An arginine on a strand of the target, a bacterial EthD family reductase, places a positive charge at the edge of this site, beside a largely greasy patch where strand meets helix. The binder is a nanobody, numbered sequentially along its chain.

Target: SGAEPTIVLNVLYNEPSDPDAFERYYAETHLPLVDKIAGISRAVLTKGLPGPDGSKPPFYRTAQIFFADAAQMAASMGSPEGAAA

Starting binder: QVQLVESGGGPVEAGGSLRLSCAASGRTSSIELLAWFRQAPGKEREFLSVLIVEGNTISIADSVKGRFTMSRDPAKITVYLQMNGLKPEDTAVYYCAATKFELEDAPESELWYFDWGQGTQVTVSS

Computed backbone of the complex, before any changes:
């Protein structure tokens, strides 16, 4: 959580066919699993907004998952908790 | 894991005041948002207020602005909800909730909070 992150995993989601179903899955299934992953120093969750002209955002949702270094990211994402998410 | 314990609820007459407390323990350094919600019988949970821990910023729902105030103990992870001018419609179970995720959308939705207290009952008689 210092001023400068070392490693960031960017997760990008395209627009789903059923956004309401995706939001339920994301909040009720996906995020609880992410919450159990050890070694995440910071997690920032975004939802894309339409542009001022009504244009679609380039991604429906993104997540930025921060780790201290590459070794920590590999350990976290390779753990049972990381694989489940 | 983070454990949250609410206290300070109870019966109170209309027009009265109560101060609720939420004590956090466990992995409290991971908390990014700490919020108060309430749930009246037969209704959905209602957002009341949120503390953004890193910036020490407080936001309060319009429905209770002017009557309810959120604050924190600077020495520990304890937050308070001061409720003044209580009305019978404030009768509800009041919950403290926490999340470790930084949310750039809708911190008012209960879906983003994964650690919840058991709640404390507030009953306002006329």
């Amino acid at each position: 959580s210092g001023a400068e992150p070392t490693i960031v995993l960017n997760v990008l989601y395209n627009e789903p066919s059923d956004p309401d179903a995706f939001e339920r899955y994301y909040a009720e299934t996906h995020l609880p699993l992410v919450d159990k992953i050890a070694g995440i120093s910071r997690a920032v969750l975004t939802k894309g907004l339409p542009g001022p002209d009504g244009s679609k955002p380039p991604f429906y949702r993104t997540a930025q998952i921060f780790f201290a270094d590459a070794a920590q990211m590999a350990a976290s994402m390779g753990s049972p908790e990381g694989a489940a998410a | 894991q983070v454990q949250l314990v609410e206290s300070g609820g109870g019966p109170v007459e209309a027009g009265g005041s109560l101060r609720l407390s939420c004590a956090a323990s466990g992995r409290t350094s991971s908390i990014e948002l700490l919020a108060w919600f309430r749930q009246a019988p037969g209704k959905e949970r209602e957002f009341l207020s949120v503390l953004i821990v890193e910036g020490n910023t407080i936001s309060i729902a319009d429905s209770v602005k002017g009557r309810f105030t959120m604050s924190r103990d600077p020495a520990k992870i304890t937050v308070y909800l001061q409720m003044n001018g209580l009305k019978p419609e404030d009768t509800a179970v009041y919950y403290c909730a926490a999340t470790k995720f930084e949310l750039e959308d809708a911190p008012e939705s209960e879906l983003w909070y994964f650690d919840w207290g058991q709640g404390t009952q507030v009953t306002v008689s006329s």

The complexes described here are models, so every binding outcome is a prediction rather than a measurement.

That arginine is the target's Arg42. The binder starts out using CDR3: Glu102 forms a salt bridge with Arg42, the loop's backbone pairs with the target's strand at Ala43 and Leu45, and Phe101, Leu111, Trp112 and Phe114 lie against its helical face. Each candidate is made from the working design, the best so far.

## Candidate 1: F101L, D105G

For binding to the target, this pair is predicted to be detrimental. Binder Phe101 originally spans the target's Leu31, Val34, Asp35, Ala43 and Leu45, while Asp105 pairs with target Arg61. The variant has no reliable pose, so the smaller hydrophobe and the missing charge are both suspects.

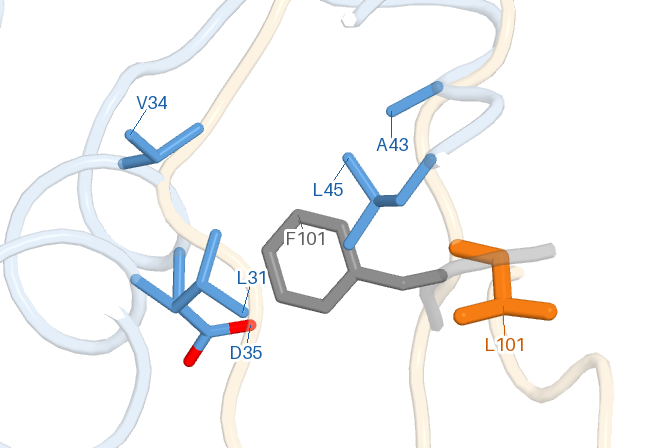
F101L overlaid on the earlier pose near target Leu31, Val34 and Leu45, with the old side chain gray, the new one orange and target residues blue. These views use one predicted model apiece and draw its polar contacts as dashes; the text counts only contacts that most of the models share.

## Candidate 2: K100R, F101L, E104S

Bearing these substitutions, the binder is expected to bind about as strongly as before. Leu101 reaches only target Leu45, and binder Trp112 loses target Tyr26 and Ala27. However, Arg100 keeps the lysine's salt bridge to target Asp35 and extends its backbone hydrogen bonding to Val34 and Ile37, while Ser104 adds a bond to target Lys47's backbone. Polar gains may offset lost packing. The working design stays.

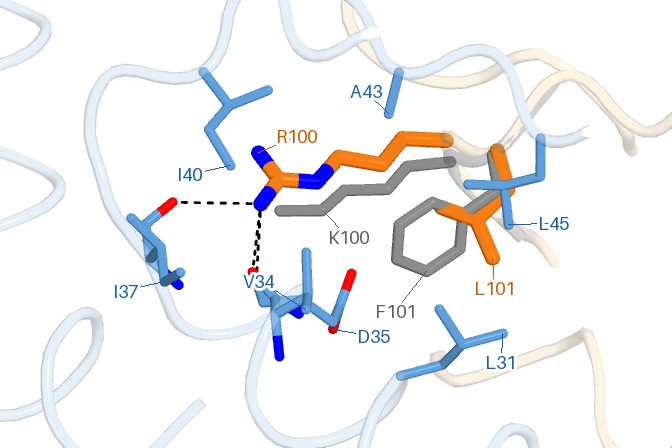
K100R and F101L with target Val34, Asp35, Ile37 and Leu45.

## Candidate 3: E54R

The predicted result for E54R is a gain over the working design, so it is carried forward. In CDR2, Glu54 has no lasting target contact, whereas Arg54 rests against target Arg42, which binder Glu102 stops packing against while keeping its salt bridge. Arginines can stack despite their like charges, which may explain this surprise.

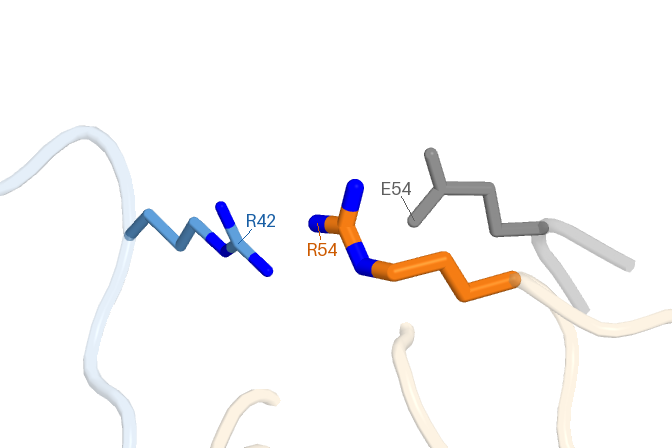
E54R beside target Arg42.

## Candidate 4: F114L

Between the working design and F114L, the prediction favors neither, and Phe114 stays. The ring covers target Leu31 and Pro32; leucine shifts to Pro32 and Asp35. Aromaticity seems optional at this part of the helix.

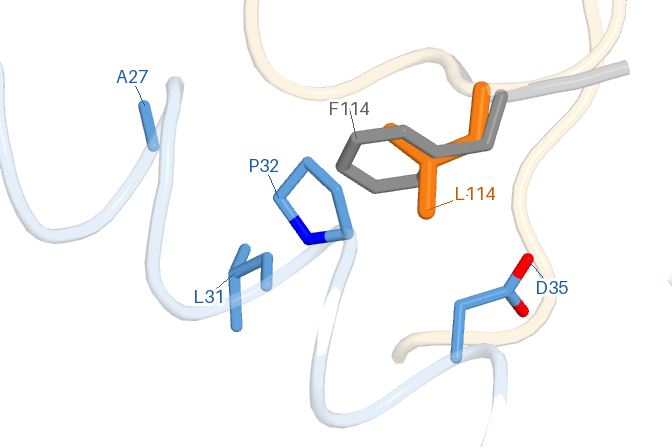
F114L near target Leu31, Pro32 and Asp35.

## Candidate 5: R54N, L103D

Once these edits are made, the modelled interaction is severely undermined, with no dependable pose. Arg54 had leaned on target Arg42, and Leu103 on target Leu45. A carboxylate beside that leucine is plausibly costly, though its effect cannot be separated from losing the arginine.

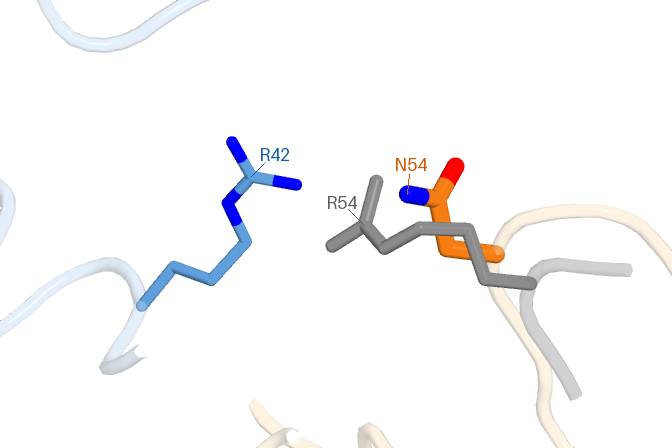
R54N beside target Arg42.

## Candidate 6: K100P, F101I, L103Y

This variant is predicted to be a far worse binder than the working design. The original residues touch target Asp35, the central greasy patch and Leu45, respectively; their replacements yield no convincing pose. Proline restricts the backbone and isoleucine lacks the ring's reach, so the loop may no longer fit.

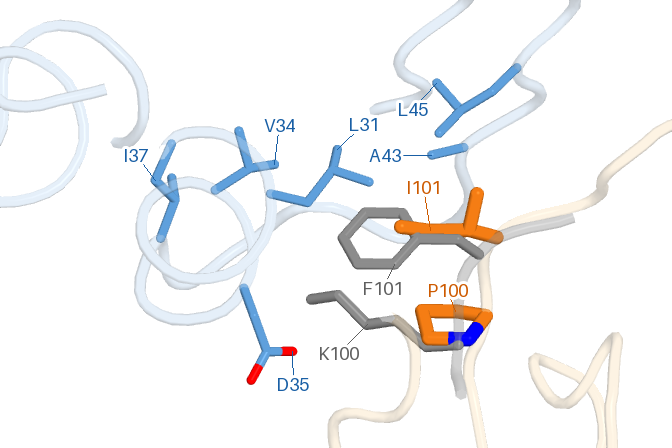
K100P and F101I near target Leu31, Asp35 and Leu45.

## Candidate 7: R54N, D105Y, L111P

For predicted binding, this trio is highly detrimental, and the pose becomes uncertain. It replaces the side chains that meet target Arg42 (Arg54), Lys47 and Arg61 (Asp105), and Ala27 (Leu111). Tyrosine cannot form the salt bridge to Arg61 and proline may distort CDR3, but no single cause is isolated.

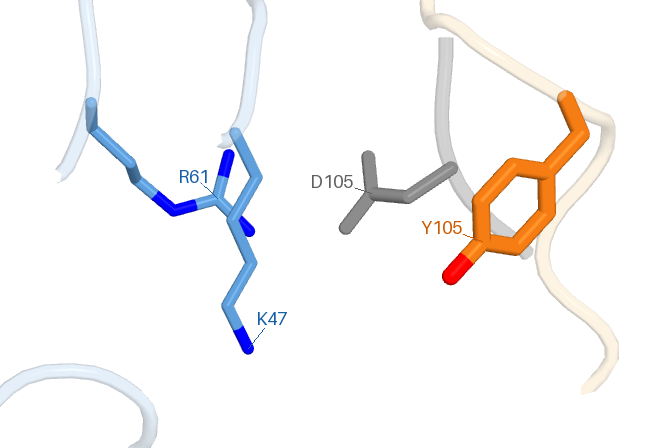
D105Y near target Lys47 and Arg61.

## Candidate 8: K100N, E102Y, D105E

With these substitutions, the binder is expected to bind less strongly. Asn100 hydrogen-bonds to target Asp35, which lysine had been resting against. Glu105 still pairs with target Arg61 but leaves Lys47. Tyr102 retains the backbone pairing and contact with target Val44, yet loses the salt bridge to Arg42, a likely contributor.

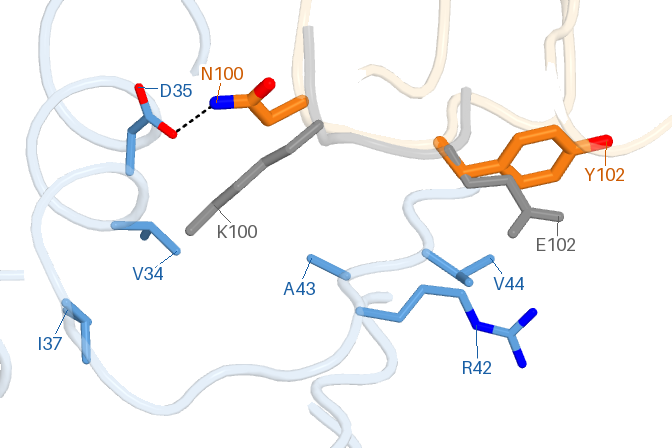
E102Y and K100N with target Asp35, Arg42 and Val44.

## Candidate 9: E104Q

The computed result for E104Q is rough parity, leaving the working design unchanged. Glutamine still touches target Thr46, although the backbone hydrogen bond to Leu45 drops out. The negative charge at this position appears dispensable.

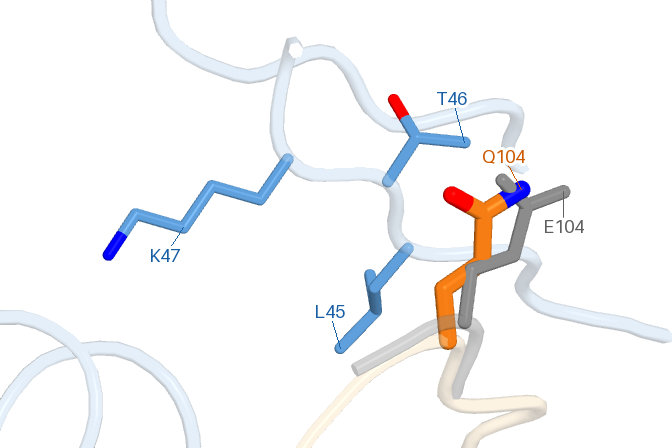
E104Q along target Leu45, Thr46 and Lys47.

## Candidate 10: K100Y

Of the working design and K100Y, the better predicted binder is the working design. Lysine lies against target Asp35, whereas tyrosine only grazes it, and a new hydrogen bond from binder Gln1 to Asp35 does not compensate. A rigid ring may fit here less easily than a flexible chain.

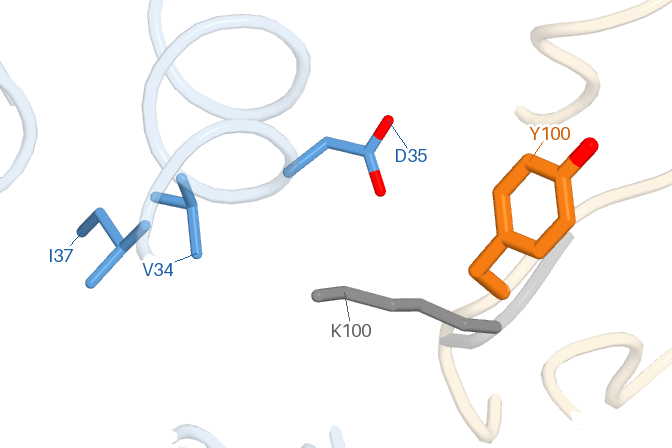
K100Y near target Val34, Asp35 and Ile37.

## Candidate 11: F101M, D105E

Once this pair is introduced, the predicted interaction is weakened and no trustworthy pose emerges. Methionine stays hydrophobic but lacks Phe101's flat face, and glutamate keeps Asp105's charge but lengthens the side chain meeting target Lys47 and Arg61. Shape may matter at either position.

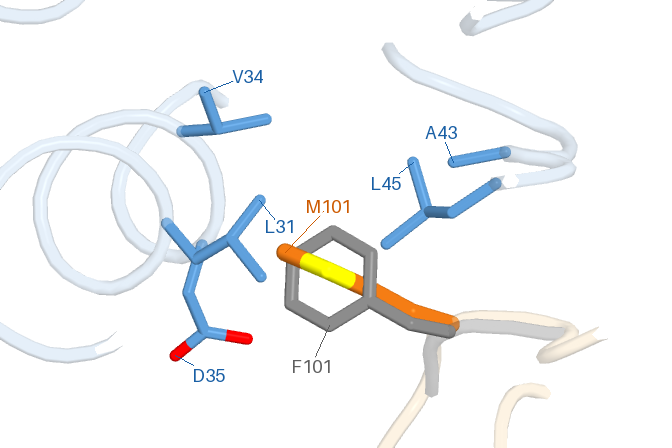
F101M among target Leu31, Val34, Ala43 and Leu45.

## Candidate 12: K100M, L111R, W112Y

This variant is modelled as a better binder and becomes the working design. Met100 keeps the contact with target Asp35 and also reaches Ile40. Arg111 preserves leucine's contact with target Ala27 and adds a salt bridge to Glu28. Tyr112 covers target Ala27 and Leu31 but gives up tryptophan's contact with Tyr26. Either new contact could help, so the credit is shared.

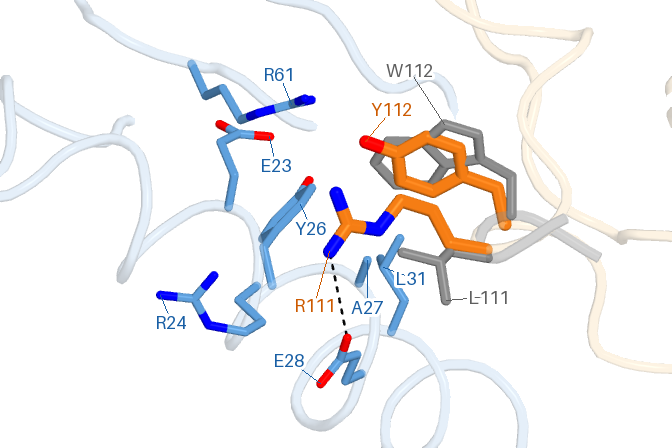
W112Y and L111R near target Tyr26, Ala27, Glu28 and Leu31.

## Candidate 13: F101G, L103Y, D105Q

For binding, these edits are predicted to be strongly detrimental, leaving no credible pose. Glycine removes the ring from the central patch, tyrosine puts extra bulk where leucine met target Leu45, and glutamine cancels the charge facing target Arg61. Any of these could contribute.

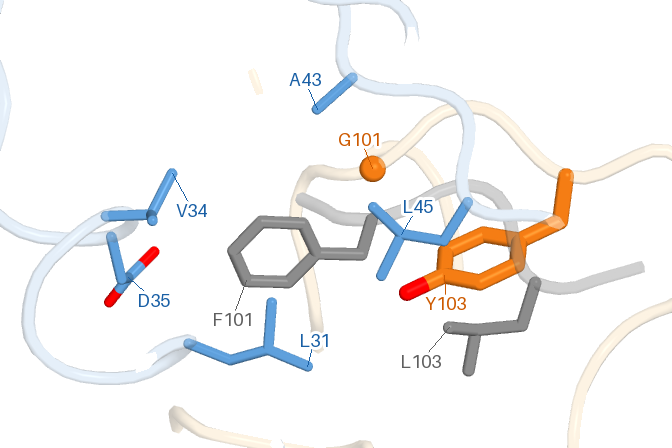
F101G and L103Y overlaid on the earlier pose near target Leu31, Val34 and Leu45.

## Candidate 14: R54G, M100I

Carrying this pair, the binder is expected to hold the target less strongly. Gly54 loses the contact with target Arg42. Ile100 merely brushes target Asp35 and Ala43, where methionine reached Asp35 and Ile40. Both replacements are shorter, which probably leaves the interface less well filled.

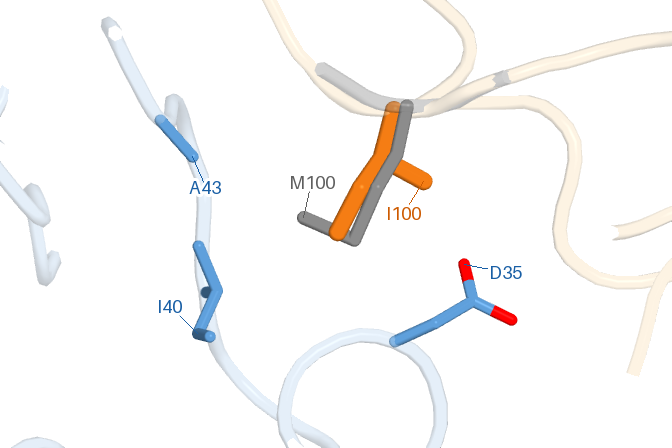
M100I near target Asp35, Ile40 and Ala43.

## Candidate 15: Y112F

The predicted result for Y112F is about level with the working design, which keeps tyrosine. Both rings cover target Ala27 and Leu31, while binder Arg111 loses its salt bridge to target Glu28. Neither the hydroxyl nor that bridge looks essential.

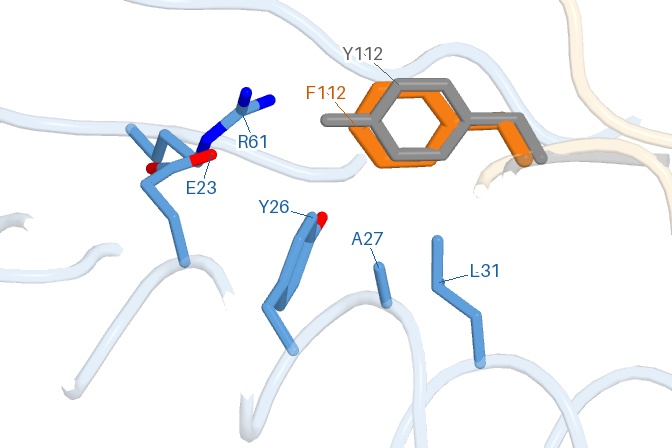
Y112F near target Ala27, Leu31 and Arg61.

## Candidate 16: L103V, E104V

Of the two designs, the prediction favors the variant, and both edits are kept. Val103 makes only slight contact with target Leu45, less than leucine, and binder Arg111 again loses target Glu28. Val104 maintains the backbone bond to Leu45 and touches target Thr46, which glutamate had ceased to do. Valine's preference for strand geometry may support the pairing.

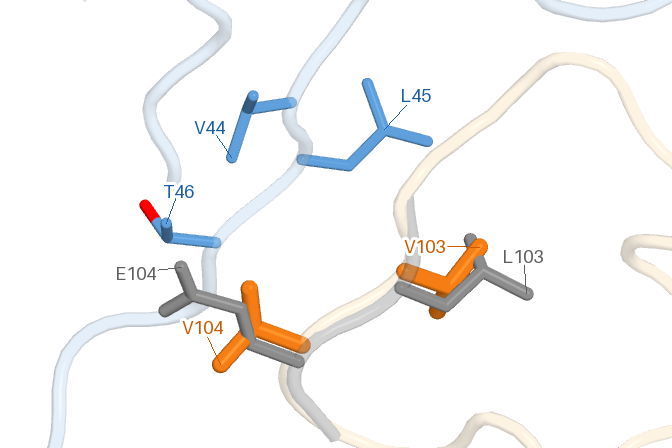
L103V and E104V along target Val44, Leu45 and Thr46.

## Candidate 17: E102S, F114Q

With these edits in place, the computed interaction is greatly undermined. Ser102 keeps the backbone pairing and contact with target Val44 but loses the salt bridge to Arg42. Gln114 trades target Leu31 and Pro32 for Asp35. As in candidate 8, losing Glu102 accompanies a decline, though reduced hydrophobic cover may add to it.

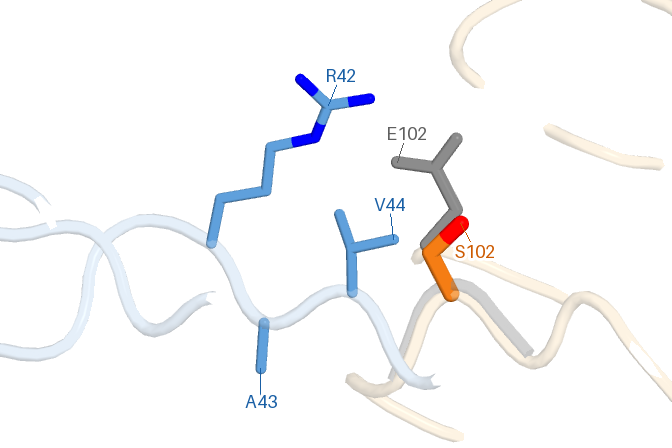
E102S beside target Arg42, Ala43 and Val44.

## Candidate 18: E32G, I52T, G55T

This variant is predicted to bind better than the working design and replaces it. Binder Glu32, in CDR1, only skims target Ser41 and Arg42, and glycine has no persistent contact. Neither do CDR2 positions 52 and 55, before or after. Binder Glu102 regains packing against Arg42, but the contacts do not explain how these edits help.

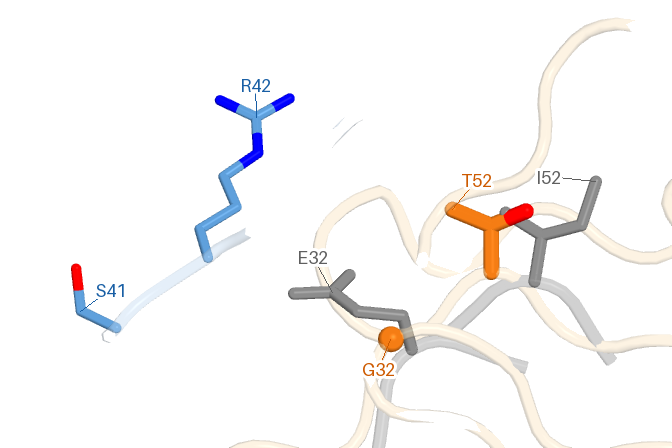
E32G and I52T near target Ser41 and Arg42.

## What this target wants

Candidate 18 is the best overall, with a confidently modelled interface and far better predicted binding than the start. It carries E32G, I52T, E54R, G55T, K100M, L103V, E104V, L111R and W112Y.

Final binder: QVQLVESGGGPVEAGGSLRLSCAASGRTSSIGLLAWFRQAPGKEREFLSVLTVRTNTISIADSVKGRFTMSRDPAKITVYLQMNGLKPEDTAVYYCAATMFEVVDAPESERYYFDWGQGTQVTVSS

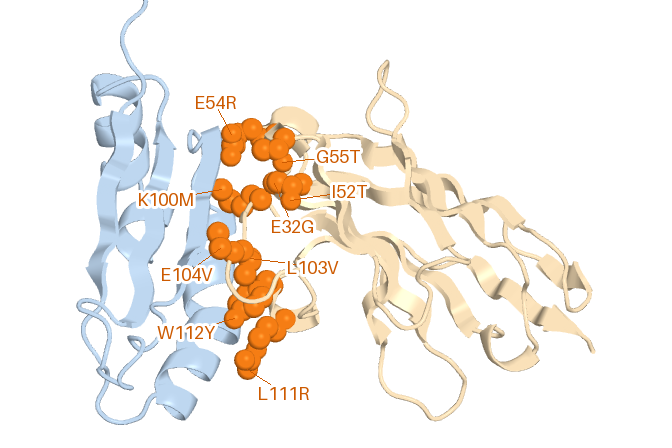
The final complex, with the target pale blue, the binder pale orange and side chains that differ from the start as orange spheres.

The predictions favor a CDR3 that pairs with the target's strand at Ala43 and Leu45, with Phe101 bridging strand and helix. They favor acids on either side, Glu102 for target Arg42 and Asp105 for target Arg61, although these three binder positions are only ever changed alongside others.

Around that core, the preferred design has arginine at 54 against target Arg42, a long flexible chain at 100, and valines at 103 and 104, where 104 needs no charge. Facing the target's helix, it has Arg111 against Ala27, an aromatic ring at 112 and a hydrophobe at 114.

The predictions argue against tyrosine at 100 and, less certainly because the edits come in groups, against prolines at 100 or 111, aspartate or tyrosine at 103, shortening Arg54, shrinking Phe101 without compensation, and replacing Glu102 or Asp105.